Side-chain choices for a nanobody against a lasso peptide B2 protein

The site on this target, a lasso peptide biosynthesis B2 protein from a Xanthomonadales bacterium, mixes oily side chains with charged groups and backbone that can hydrogen bond. A binder has to cover the former without stranding the latter away from water. All structures and binding changes here are computed, not measured.

Target: MNWHEKLLALLLLPKARNHIVLINKELESKPYDELLNNTYNHPIKKQSLESIVKAYFWASRLLEKGSCLPRSIALFQHLRAVGYEVEHKFGVNKNDSKLAAHAWVEYNGNPLNESADLRKKFTVMD

Starting nanobody: DVQLVESGGGLVQPGGSLRLSCAYSGSTSSFFLIDWYRQAPGKERELVAGIFIGGSANADSTNYADSVKGRFTISRDSAKNTVYLQMNSLKPEDTAVYYCNALFYRGNEFYSYWGQGTQVTVSS

Computed backbone of the complex, before any changes:
Amino acid sequence: MNWHEKLLALLLLPKARNHIVLINKELESKPYDELLNNTYNHPIKKQSLESIVKAYFWASRLLEKGSCLPRSIALFQHLRAVGYEVEHKFGVNKNDSKLAAHAWVEYNGNPLNESADLRKKFTVMD
Amino acid sequence: DVQLVESGGGLVQPGGSLRLSCAYSGSTSSFFLIDWYRQAPGKERELVAGIFIGGSANADSTNYADSVKGRFTISRDSAKNTVYLQMNSLKPEDTAVYYCNALFYRGNEFYSYWGQGTQVTVSS
């Protein structure tokens, strides 16, 4: 990331954090696919993809119990609102009575800020 | 607290049908996945069918073990918070304890919970 993109990510950080917190609260009463369809404000000016992604992952780490679900929903809403064509994915890993889940955002088929082996570890529920 | 209540097991003749139910509930919880597993005596627990219930009922995604495809159907009644496993053309090899397993989200975390199981016996 260049200097300008890093600065934008830092400026986005408080709003990204508040957005994740709001989505986590809404998950208490709303199904997650309804939240994926909710509109987020539509700024005209396009923002850097890398800056937005960095801001949301930094914000998630600042939260004591940062969770992939509210982060991925908030990130999806923001990226869609600024004009990126993104997909929200939910996947599970089923091992011997252990069930792990992960949620993430893809752009052009690529998981954003995720391990390269993500799709091998998790089966997408679609 | 989360509750999973299984019902509908019993004794049935080969070729018969049963419908299992898994009622799921809990305050301020989002449920994402309900699976049915089974365990026959002396065998490992195996996945039978699963349904993704994180969205509307019309958007539910289902999957099945090969051994039950075409005979078993998993479905959801979202108004009743219940997942059904309709089991048709039952065979003696379907005899097992059937368990539902739920994946839910609460308090910024994913959790998995098992029901207590219901016995299905297919015998003449």

Numbering is sequential along each chain, with no antibody scheme, and residues belong to the nanobody unless marked as the target's. Each mutant is made from and compared with the working design, the best so far.

We begin with S30Q and F52L. S30 in CDR1 hydrogen bonds to the backbone of target L27, and F52 in CDR2 rests on target F90 and M125. The mutant is predicted to bind worse. Q30 lies against target S29 and K30 without that bond, while L52 keeps its partners and adds target Y32. The pose shifts and F31 takes over F32's contacts, suggesting a disturbed CDR1.

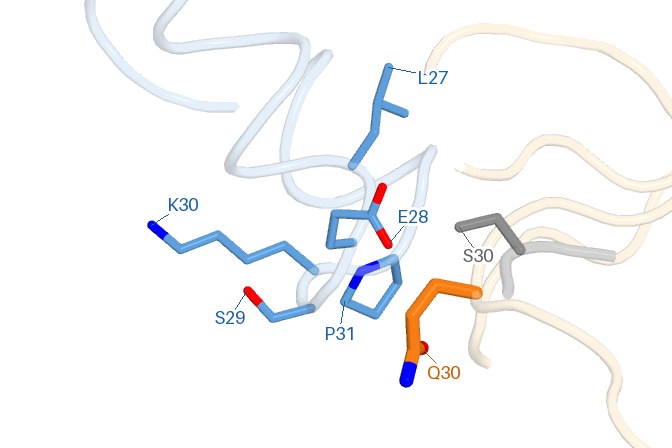
S30Q beside target L27 to P31, with the old side chain gray, the new one orange and target residues blue. Throughout, dashed lines are the polar contacts of just the one model drawn; the discussion ignores those that don't recur across predictions.

F32L comes with F52V. F32 in CDR1 nestles among target Y32, L69 and F90, the last shared with F52. The calculation strongly disfavors the pair. No reliable pose emerges; shrinking both rings plausibly leaves too little to fill this hydrophobic patch.

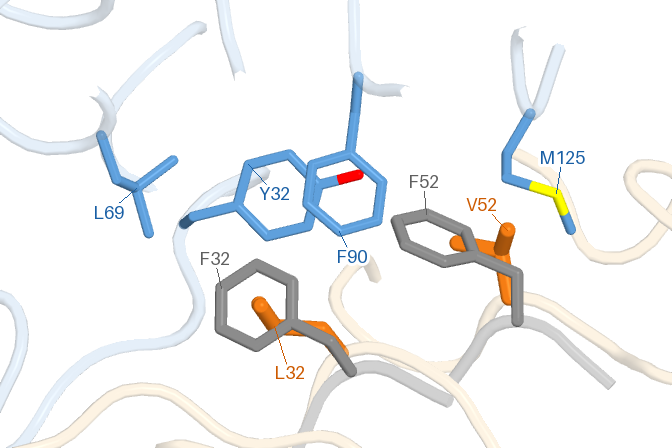
F32L and F52V with target Y32, L69, F90 and M125.

S30W replaces the serine bonded to target L27, and E109Q alters a CDR3 residue without a lasting contact. They are predicted to be tolerated, with no clear gain. W30 spreads over target S29, K30 and P31, and S56 gains a hydrogen bond to target D33, perhaps offsetting the lost one. Q109 stays out of contact.

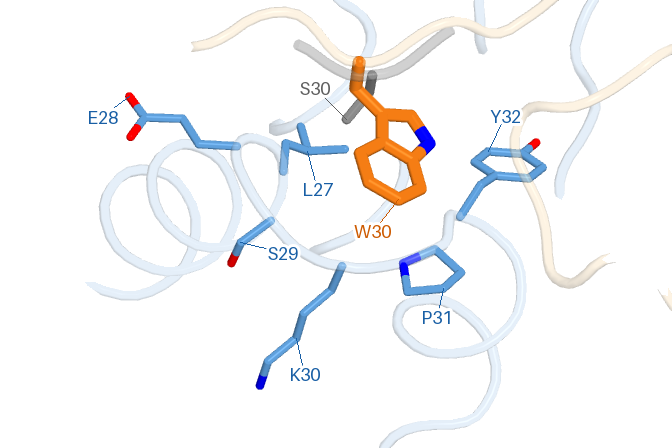
S30W along target L27 to Y32.

F32M and F110D change two rings that share target L69 and F90; F110, in CDR3, also reaches target A101. Predicted binding is far worse. M32 holds no contact, D110 only grazes target S67, and the pose shifts, breaking D35's salt bridge to target K94. A carboxylate is probably a poor match for so oily a surface.

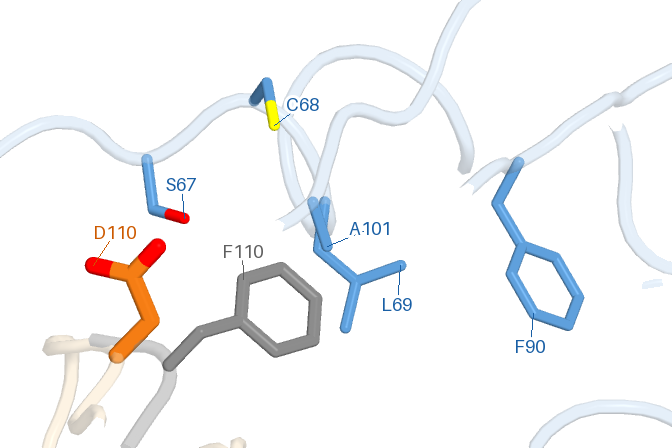
F110D with target S67, C68, L69, F90 and A101.

S29F in CDR1 and R106K in CDR3 replace residues with no persistent target contact. This mutant is predicted to bind better and becomes the working design. F29 lies against target E28 and S29, while K106 remains unengaged. The extra buried surface is the likelier cause, though neither mutation is tested alone.

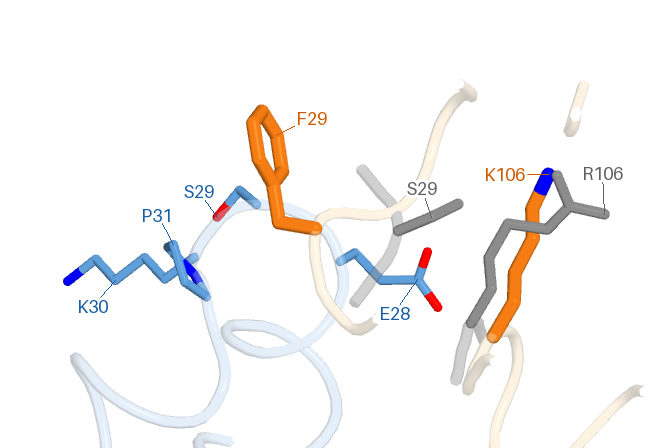
S29F and R106K, the old binder laid onto the new pose, with target E28 to P31.

S30G removes the hydroxyl bonded to target L27, and N101H changes a CDR3 residue that brushes target L99. The combination is predicted to be harmful. G30 loses hold of the target, H101 adds nothing, and Y105 leaves target P70. Unlike tryptophan, glycine offers no surface in exchange for the bond, which may explain the loss.

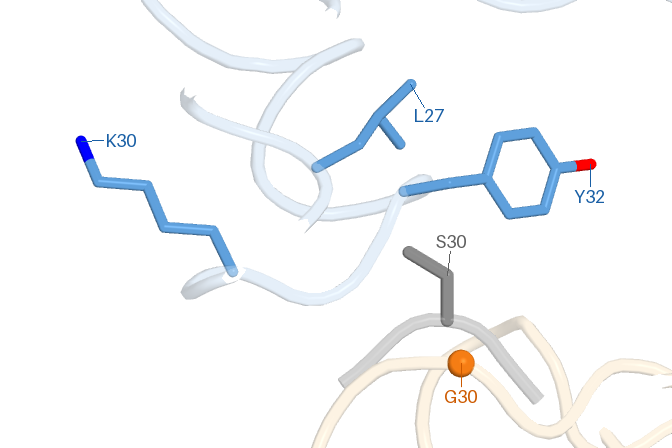
S30G near target L27, K30 and Y32.

N101V alters that same marginal contact, while N108R replaces a CDR3 residue that touches target N24 and shares a backbone hydrogen bond with target S67. Predicted binding is about unchanged. V101 still only skims target L99, and R108 leans on target N24 and K65 without the bond. Neither asparagine seems essential.

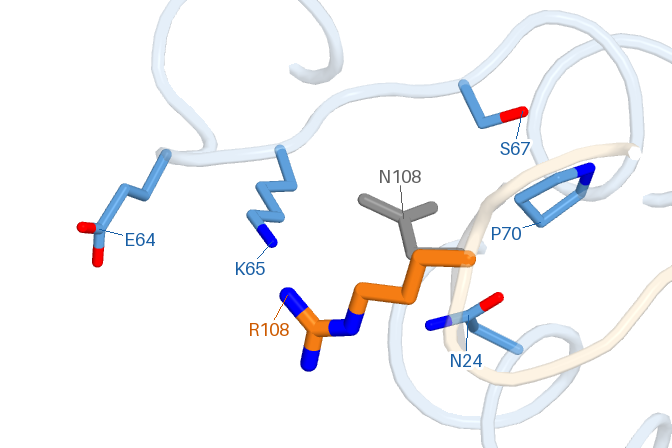
N108R with target N24, E64, K65, S67 and P70.

Next come S56A and Y105G. S56 in CDR2 is just within reach of target D33, whereas Y105 in CDR3 hydrogen bonds to target N24 and S67 and covers target L27, L69 and P70. The pair is predicted to be very damaging. The model finds no dependable pose, most likely because glycine supplies neither the tyrosine's ring nor its hydroxyl.

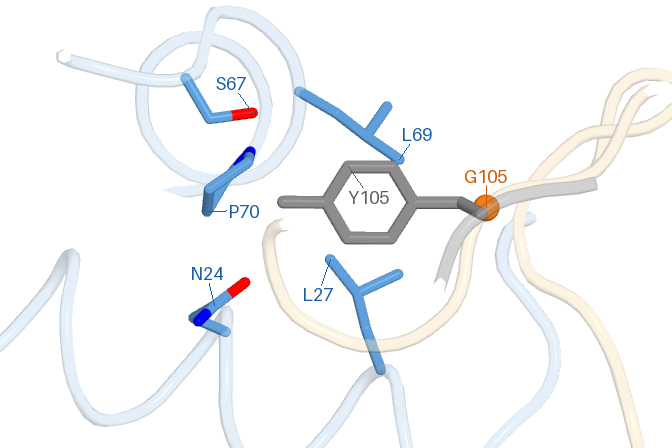
Y105G, the variant laid onto the earlier pose, with target N24, L27, S67, L69 and P70.

D35W replaces the CDR1 salt bridge partner of target K94, and F52V shortens the side chain on target F90, M125 and D126. The calculation disfavors them. In a shifted pose, W35 meets target V92, T123 and M125, while V52 touches target Y32 and M125 but not F90. The new packing apparently cannot repay the lost charge pair and ring.

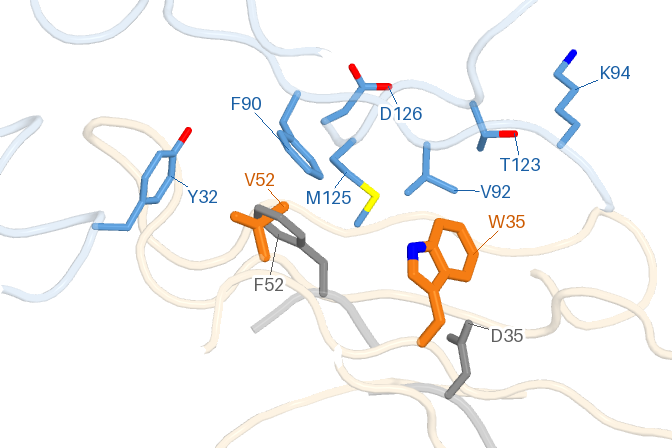
F52V and D35W with target Y32, F90, V92, K94, T123, M125 and D126.

S30N changes the serine bonded to target L27, and A57I enlarges a CDR2 residue with no regular contact. Together they are predicted to be advantageous, and both are carried forward. N30 hydrogen bonds to the backbone of target L27, K30 and Y32 and touches target P31; I57 stays clear. A short amide, both donor and acceptor, seems well matched to this backbone.

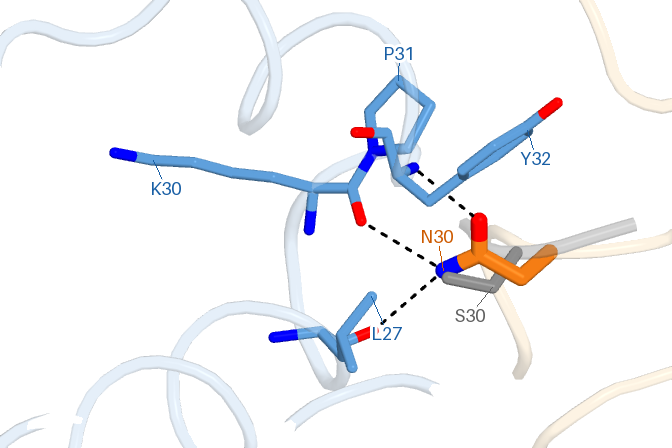
S30N with target L27, K30, P31 and Y32.

F32L returns with L33W, shrinking the ring on target Y32, L69 and F90 and enlarging its neighbor on target V92. The mutant is predicted to bind far worse. Again no trustworthy pose results. Leucine at 32 is common to both such cases, although tryptophan may also crowd the interface.

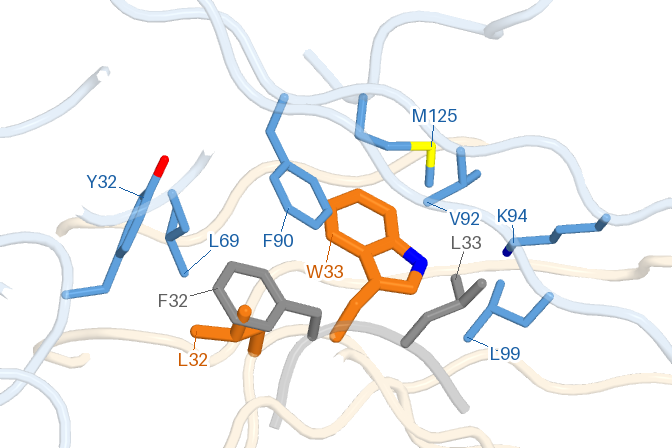
F32L and L33W with target Y32, L69, F90, V92, K94, L99 and M125.

F32Y adds a hydroxyl to that same ring, and F52L trims the residue on target F90, M125 and D126. These are strongly disfavored by the calculation. The tyrosine keeps target Y32 and L69 but trades target F90 for L27, L52 exchanges target D126 for Y32, and F29 loses its contacts. The hydroxyl may not fit the hydrophobic patch, displacing CDR1.

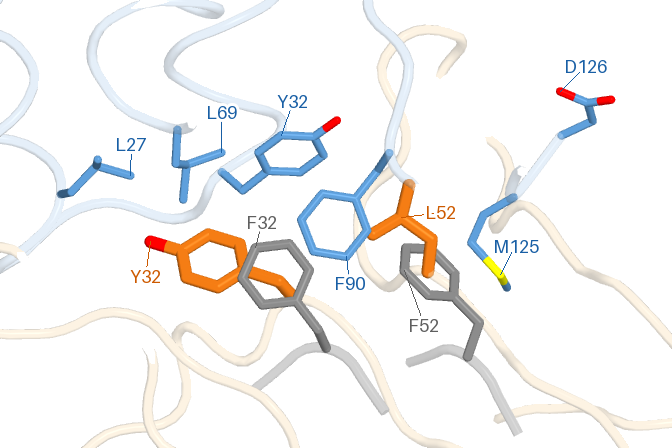
F52L and F32Y with target L27, Y32, L69, F90, M125 and D126.

G54P in CDR2 and S112T in CDR3 alter light contacts, G54's with target Y32 and D33 and S112's with target L99. The pair is predicted to be helpful and joins the working design. P54 and I57 now make backbone hydrogen bonds with target D33, S56 bonds to target E34, and T112 settles against target L99. Proline may fix CDR2 in a suitable shape, while threonine adds a methyl for packing.

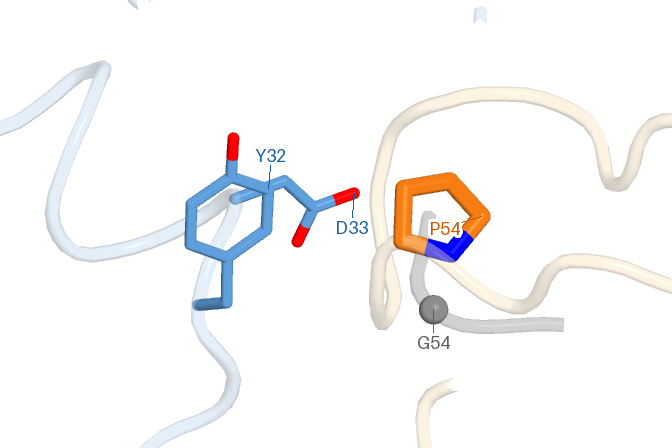
G54P beside target Y32 and D33.

F52R puts a charge on the residue covering target F90, M125 and D126, and S56T branches the serine bonded to target D33 and E34. Predicted binding falls steeply. R52 still touches target F90 and M125 and hydrogen bonds to target Y32 and the M125 backbone, but T56 disengages, and P54 and I57 lose their bonds to target D33. Either mutation could have unseated CDR2.

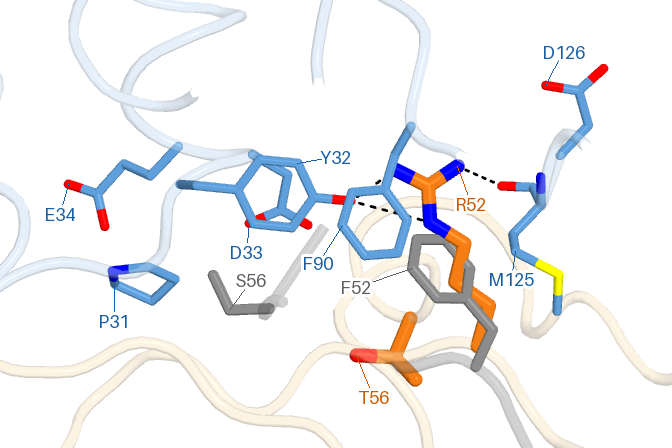
F52R and S56T with target P31 to E34, F90, M125 and D126.

N30L removes the amide bonded to the target backbone, and F32H makes the ring on target Y32, L69 and F90 smaller and more polar. The mutant is predicted to be very harmful. L30 merely lies along target S29 to P31, H32 drops out of contact, and F31 moves into its place. That substitution suggests the patch prefers a nonpolar ring.

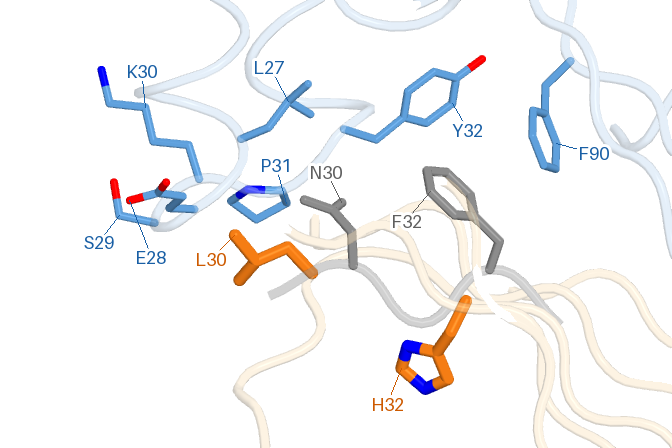
N30L and F32H with target L27 to Y32 and F90.

F29Y adds a hydroxyl to the ring on target E28 and S29. N108S shortens a residue touching target N24 and K65 and bonded to the latter's backbone. Both together are predicted to be harmless but no improvement, and are not kept. Y29 also reaches target K30, and S108 bonds to target N24 instead, so these positions appear accommodating.

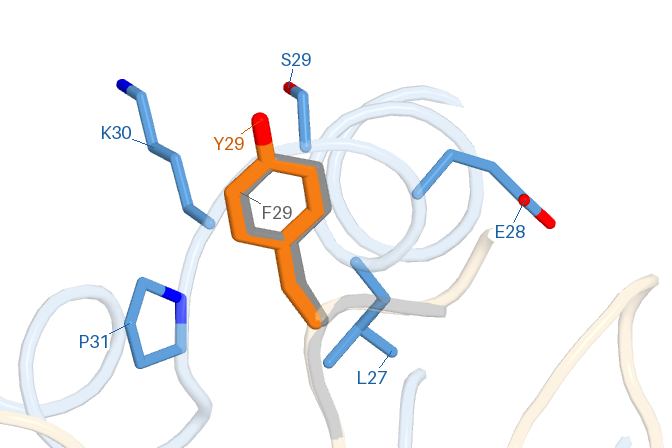
F29Y along target L27 to P31.

The best design overall carries S29F, S30N, G54P, A57I, R106K and S112T. It has a confidently modelled interface and is predicted to bind far better than the start.

Final nanobody: DVQLVESGGGLVQPGGSLRLSCAYSGSTFNFFLIDWYRQAPGKERELVAGIFIPGSINADSTNYADSVKGRFTISRDSAKNTVYLQMNSLKPEDTAVYYCNALFYKGNEFYTYWGQGTQVTVSS

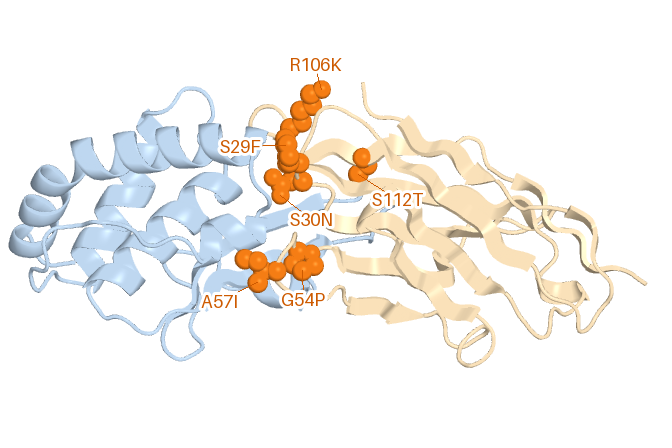
The final complex, target pale blue and binder pale orange, with side chains that differ from the start as orange spheres.

Since the mutations all come in pairs, individual credit remains an inference. The predictions favor an aromatic core: F32, F52 and F110 over the hydrophobic surface formed by target Y32, L69, F90, A101 and M125, helped by L33 and L103, with Y105 adding both packing and hydrogen bonds. Around it they favor an acid at 35 facing target K94, a short amide at 30 for the target backbone, an aromatic ring at 29, threonine at 112, and a CDR2 with P54 and S56 that bonds to target D33 and E34. Positions 101, 108 and 109 look more permissive. Avoid making the core rings smaller or more polar, or disrupting the CDR2 hydrogen bonds: every mutant that changes F32, F52, Y105 or F110 is predicted to bind worse, even when it gains contacts elsewhere.